Q: The target is a HIT domain-containing protein.

Target sequence: MAFIGGNESVLVSGCLACNVLAGKVKAPGGTIYEDDYWIVEHSLVPVLLSGYLIIKLKRHCENLADLTPQEAIALGPIIRKTCLALSRVMKPAKIHVCSWGEQVQHIHFHVIPRAWDMPVGNLQLLIYLRFKKLANQLSFGKWISAEAAAAVAAKVRHEIEHL

Starting minibinder: GLKITVLLLVANLPNNEEIKKALKARAPEIKEQGAAKAVREALKKLEAEDDDDEDVKEYLKENDEDILLFFAGVKIKLEEQ

Predicted starting complex, target first:
Amino acid sequence: MAFIGGNESVLVSGCLACNVLAGKVKAPGGTIYEDDYWIVEHSLVPVLLSGYLIIKLKRHCENLADLTPQEAIALGPIIRKTCLALSRVMKPAKIHVCSWGEQVQHIHFHVIPRAWDMPVGNLQLLIYLRFKKLANQLSFGKWISAEAAAAVAAKVRHEIEHL
Amino acid sequence: GLKITVLLLVANLPNNEEIKKALKARAPEIKEQGAAKAVREALKKLEAEDDDDEDVKEYLKENDEDILLFFAGVKIKLEEQ
Repeated sequence: MAFIGGNESVLVSGCLACNVLAGKVKAPGGTIYEDDYWIVEHSLVPVLLSGYLIIKLKRHCENLADLTPQEAIALGPIIRKTCLALSRVMKPAKIHVCSWGEQVQHIHFHVIPRAWDMPVGNLQLLIYLRFKKLANQLSFGKWISAEAAAAVAAKVRHEIEHL
Repeated sequence: GLKITVLLLVANLPNNEEIKKALKARAPEIKEQGAAKAVREALKKLEAEDDDDEDVKEYLKENDEDILLFFAGVKIKLEEQ
């Protein structure tokens, strides 16, 4: 079973986002929130940062210009709910919402909670995260456990349910 | 901890010219070691797998020598412990 909600689009083999939607790849703690068009999950293992969430479109679509009007209308509310809940759980200094999509072209947004001790500046923050990933791959640091990420996911789910 | 402080320092490289100079002075020594090979392989893996902002990709390419020397130097230092 690949979809819950309105648009039952064809899943694309070889797309990581579609594989998560199909249940072939599991996000820590499962679904945080979904509506007819969008789903919120924690980022996948290996986990770089607790509370690094992904908002993804349930339909395989690669360009924001191709969103349906209904999908576009639903985007603002889900971003707001996600950021509000994440703020209550993580109490970050700021939340960044970013869209890139060159490797995984399926439409998704990175929701990044910048803690008070993390670099200020968009480029500096992204470079810091890349270096943290490199350090972890070289065994200088530790990945966040799937269990810890799942616990954060559960707390965010609870907060969204009580908005 | 101490690891987060080091990553913050590297992320702010424009303010760390003395560190860059020290690493460049040791470049021949560092490059000859197996730690440098391990870092090069990890960097290649990151480039192949990550979906990054184009400005981040450009930064990593323009500073690849400094990044290599820094992480290889840290790896060597940790292995001496």

A: All structures and binding outcomes here are computed predictions, not measurements.

Q: What happens when binder aspartate 50 changes to asparagine and isoleucine 67 to leucine?

A: The design ranks lower, so the starting sequence remains the baseline. Position 50 loses its negative charge near target Arg130, while Leu67 keeps the contact with target Phe131. Binder Asp53 also leaves target Trp100. Weaker charge attraction may contribute, but neither change is isolated.

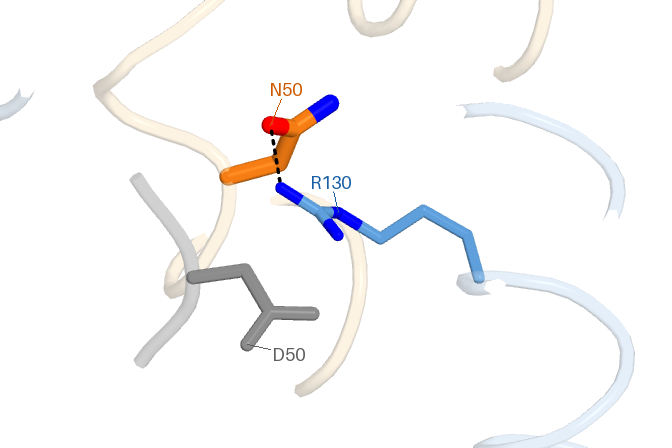
Aspartate 50 to asparagine near target Arg130, with the old side chain gray, the new orange and the target blue. Throughout, dashed lines are the polar contacts of just the one model drawn; only those that persist from model to model count as bonds in the text.

Q: And proline 14 to glutamate?

A: Predicted affinity increases, and this becomes the baseline. Neither residue has a lasting target contact, though binder Asp53 gains a hydrogen bond to target Trp100. Removing proline may steady the binder's first helix, helping indirectly.

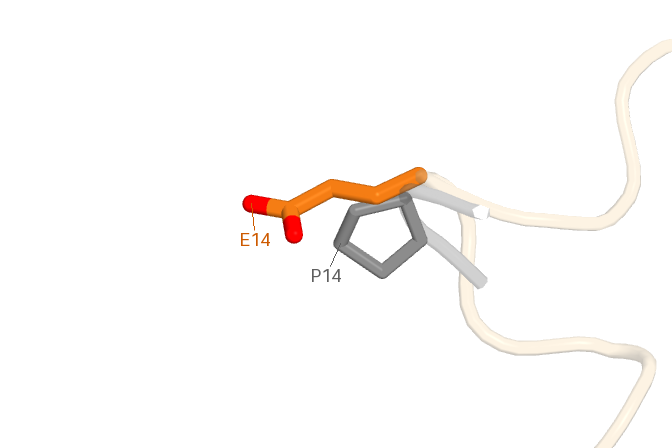
Proline 14 to glutamate, with no target residue close enough to show.

Q: What about lysine 57 to arginine?

A: The ranking is essentially unchanged, so lysine stays. In the binder's fourth helix, both positive side chains only graze target Glu102, which may explain why the swap matters little.

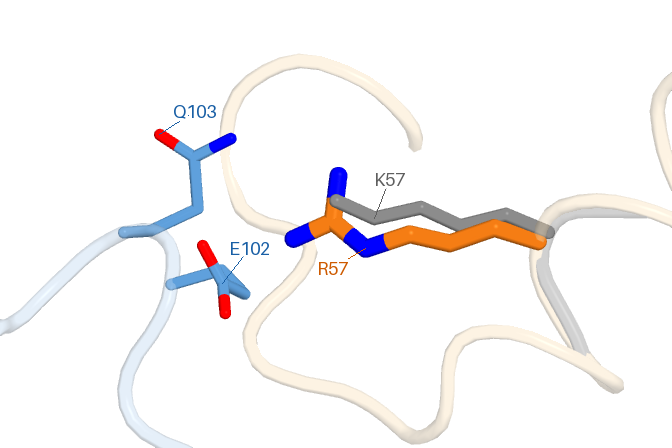
Lysine 57 to arginine beside target Glu102 and Gln103.

Q: How about leucine 46 to glutamate, lysine 61 to valine and asparagine 63 to tryptophan?

A: This ranks far lower, with no reliable bound arrangement. In the baseline, Leu46 in the binder's third helix rests against target Arg130, Lys133, Leu134 and Gln137, while the other two positions lack persistent contacts. Losing that nonpolar packing is a plausible cause, though the changes come together.

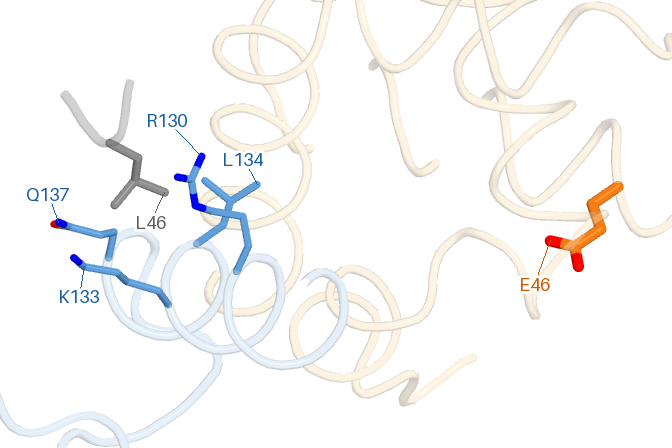
Leucine 46 to glutamate, overlaid on the baseline pose near target Arg130, Lys133, Leu134 and Gln137.

Q: What do leucine 7 to aspartate and glycine 73 to alanine do?

A: The design ranks higher, and both carry forward. In the first helix, binder Leu7 has no stable contact in the baseline, whereas Asp7 brushes target Asp117 and Tyr128. Position 73 stays off the interface, where alanine may stabilize the fourth helix better than glycine. The contacts offer no clear explanation.

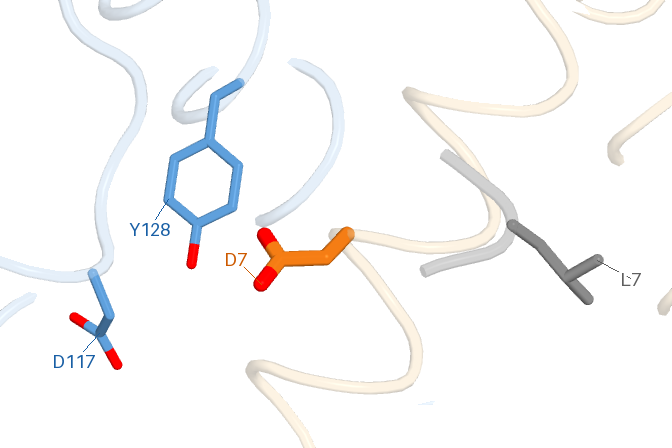
Leucine 7 to aspartate near target Asp117 and Tyr128.

Q: And leucine 2 to valine with tyrosine 59 to asparagine?

A: Predicted affinity decreases sharply, and the binder cannot be placed with confidence. In the baseline, binder Leu2 lies against target Gly141, and binder Tyr59 against target Ile127. Both replacements are smaller, so either could remove useful packing.

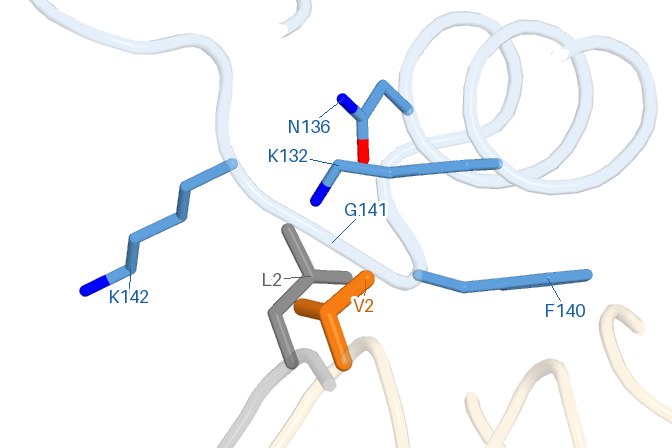
Leucine 2 to valine near target Phe140, Gly141 and Lys142.

Q: What about leucine 46 to arginine alone?

A: It ranks far lower, without a dependable pose. Binder Leu46 normally sits against target Arg130, Lys133 and Leu134. Leucine can pack along the hydrocarbon stems of those basic residues, whereas arginine probably brings repulsion and excess length.

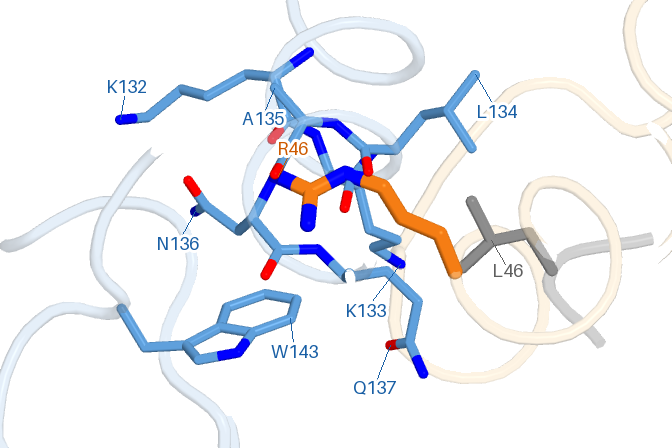
Leucine 46 to arginine, overlaid on the baseline pose near target Lys133, Leu134 and Gln137.

Q: What follows from alanine 38 to isoleucine, aspartate 50 to tyrosine and aspartate 51 to lysine?

A: A large decrease in predicted affinity, with no convincing complex. In the baseline's loop, Asp50 forms salt bridges with target Arg130 and Lys133, and binder Asp51 hydrogen-bonds to the backbone of target Gly101, Glu102 and Gln103. Removing these acids likely disrupts both interactions. Binder Ala38 only skims target Leu138, but added bulk there could also matter.

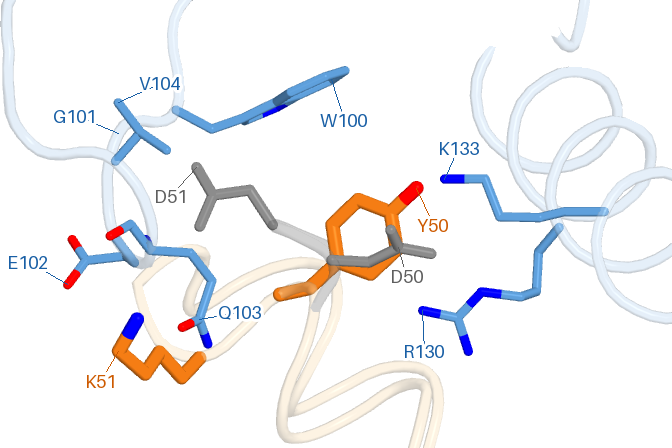
Aspartate 50 to tyrosine and aspartate 51 to lysine, overlaid on the baseline pose near target Gly101 through Gln103, Arg130 and Lys133.

Q: How do lysine 3 to arginine, leucine 60 to glutamate and lysine 75 to isoleucine fare?

A: The design ranks lower and is set aside. Binder Arg3 turns a glancing contact with target Asp117 into a salt bridge, binder Glu60 adds a salt bridge to the packing against target Arg130, and binder Ile75 reaches target Leu138 as well as Phe140. These gains do not explain the result; perhaps partly burying glutamate costs more than its pairing repays.

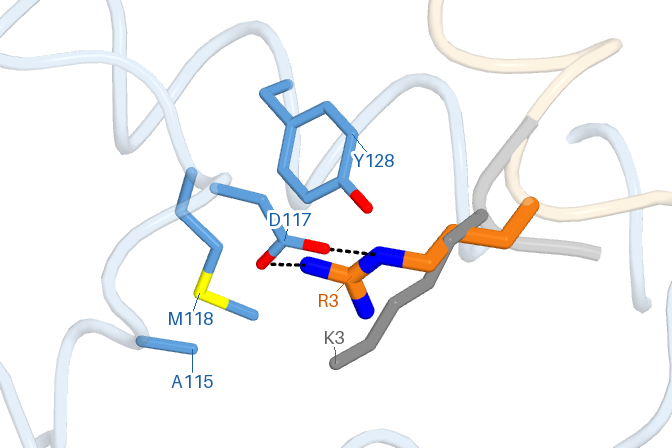
Lysine 3 to arginine near target Asp117 and Tyr128.

Q: And leucine 46 to phenylalanine with lysine 75 to arginine?

A: Predicted affinity decreases greatly, leaving the pose uncertain. Phenylalanine is nonpolar but may be too bulky for leucine's place against target Arg130, Lys133 and Leu134. Disturbing binder Lys75's contact with target Phe140 could contribute too.

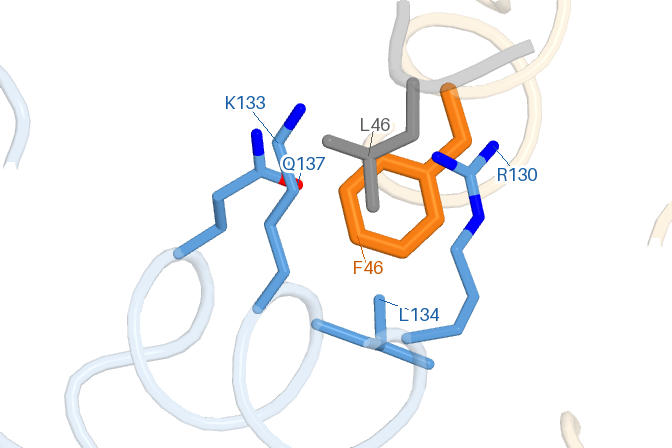
Leucine 46 to phenylalanine beside target Arg130, Lys133, Leu134 and Gln137.

Q: What about aspartate 52 to valine, aspartate 53 to proline and lysine 57 to arginine?

A: This ranks higher, and all three enter the baseline. Binder Val52 trades a salt bridge with target Arg130 for packing, while binder Glu49 now pairs with target Arg130 and Lys133. Binder Pro53 retains the contact with target Leu126 and adds Trp100, and binder Ala48 gains a backbone hydrogen bond to target Gln103. Binder Arg57 has no regular partner, and some third-helix packing against target Leu134 and Gln137 disappears. The loop seems to fit better, though no single change can take the credit.

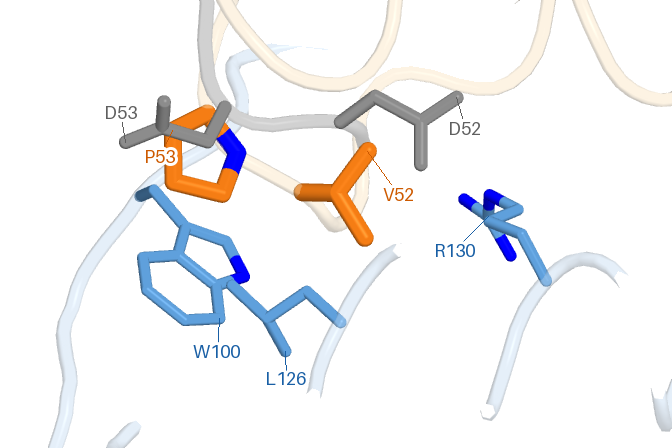
Aspartate 52 to valine and aspartate 53 to proline beside target Trp100, Leu126 and Arg130.

Q: How about alanine 42 to leucine and tyrosine 59 to histidine?

A: The design ranks far lower and lacks a trustworthy pose. Binder Ala42 fits against target Leu138, where leucine may crowd the interface. Histidine, being smaller and more polar, may also cover target Ile127 less well than tyrosine does.

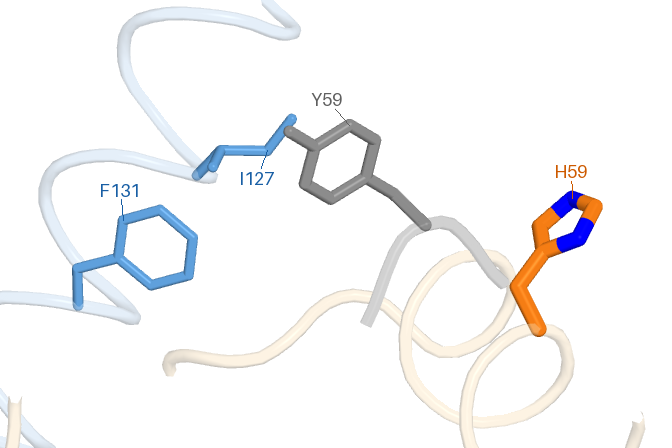
Tyrosine 59 to histidine, overlaid on the baseline pose near target Ile127 and Phe131.

Q: And aspartate 7 to threonine with glutamate 49 to aspartate?

A: Predicted affinity decreases steeply, with no clear placement. Binder Asp7 only grazes target Tyr128, while binder Glu49 bridges target Arg130 and Lys133. Aspartate keeps the charge but may be too short to reach both, although position 7 cannot be excluded.

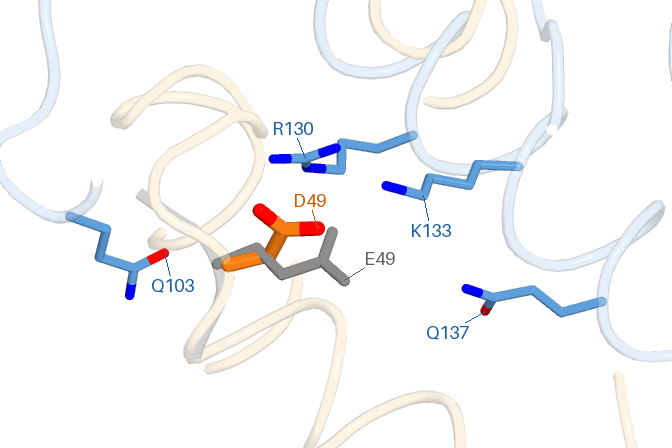
Glutamate 49 to aspartate, overlaid on the baseline pose near target Arg130 and Lys133.

Q: What happens with aspartate 7 to leucine, glutamate 49 to serine and valine 52 to aspartate?

A: It ranks far lower, and the complex is unresolved. Serine cannot form glutamate's salt bridges with target Arg130 and Lys133. The other changes restore starting residues, replacing valine against target Arg130 and aspartate near target Tyr128, so they may share responsibility.

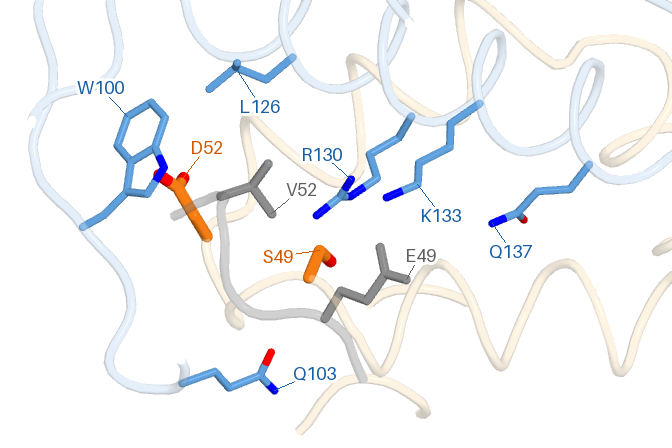
Glutamate 49 to serine and valine 52 to aspartate, overlaid on the baseline pose near target Leu126, Arg130 and Lys133.

Q: What about leucine 46 to tyrosine with glutamate 49 to serine?

A: There is a large decrease in predicted affinity, and no reliable pose. Both baseline residues engage target Arg130 and Lys133, leucine through packing and glutamate through charge. A bulky ring and a short neutral side chain plausibly undo that pairing.

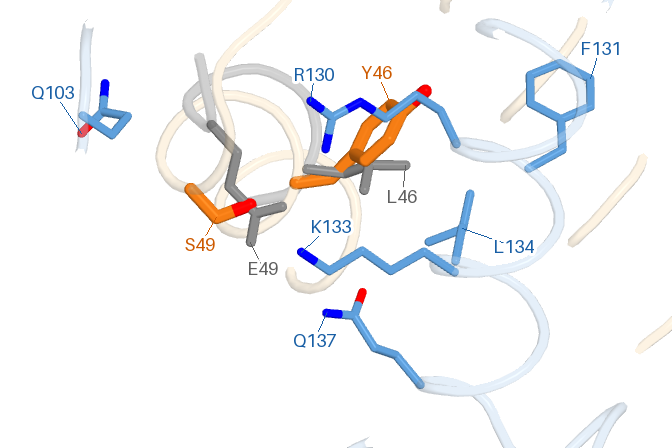
Leucine 46 to tyrosine and glutamate 49 to serine near target Arg130, Lys133 and Leu134.

Q: And aspartate 50 to serine?

A: The design ranks lower, so aspartate stays. In this baseline, binder Asp50 hydrogen-bonds to the backbone of target Glu102 and Gln103; serine merely rests against Gln103. Backbone hydrogen bonds from binder Ala48 to target Gln103 and binder Asp51 to target Trp100 also vanish, suggesting that the carboxylate positions the whole loop.

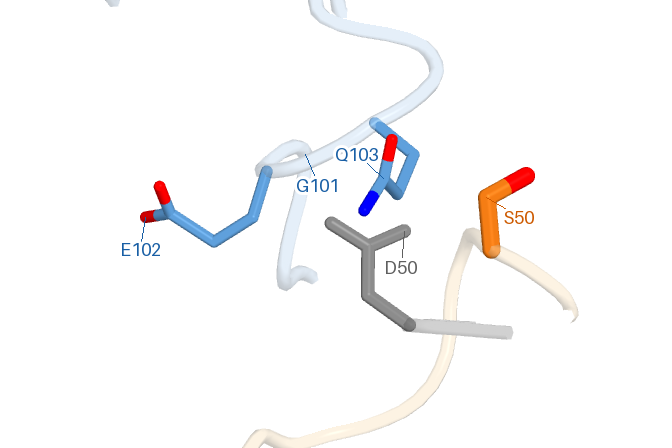
Aspartate 50 to serine beside target Gly101, Glu102 and Gln103.

Q: Which design ranks highest overall?

A: The one combining proline 14 to glutamate, leucine 7 to aspartate, glycine 73 to alanine, aspartate 52 to valine, aspartate 53 to proline and lysine 57 to arginine. It ranks far higher than the start, with a confidently predicted interface.

Final sequence: GLKITVDLLVANLENNEEIKKALKARAPEIKEQGAAKAVREALKKLEAEDDVPEDVREYLKENDEDILLFFAAVKIKLEEQ

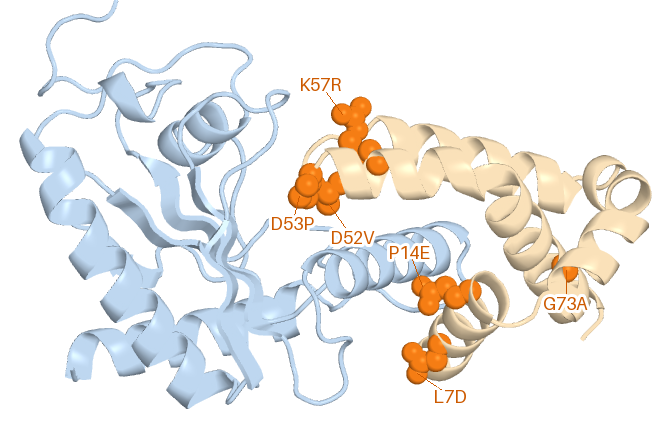
The final complex, with the target pale blue, the binder pale orange and side chains differing from the start as orange spheres.

Q: What does this target want from a binder?

A: The predictions favor nonpolar packing along a target helix and the loop after it. Binder Leu9, Val10, Leu13, Ile67 and Phe71 surround target Phe131, while binder Phe71, Val74, Lys75 and Leu78 cover target Phe140. Small Ala42 and aromatic Tyr59 in the binder appear suited to target Leu138 and Ile127, respectively, though that evidence comes from combined changes.

At target Arg130 and Lys133, they favor binder Leu46 alongside a long acid, Glu49. The binder loop does best with Asp50 bonding to the target backbone, Asp51 pairing with target Arg130, and nonpolar Val52 and Pro53 covering the patch of target Arg130, Trp100 and Leu126.

The predictions argue against charged or aromatic residues at binder position 46, shortening or neutralizing position 49, and replacing the aspartate at 50. Of these, only arginine at 46 and serine at 50 are tested alone. Extra salt bridges do not by themselves ensure higher predicted affinity.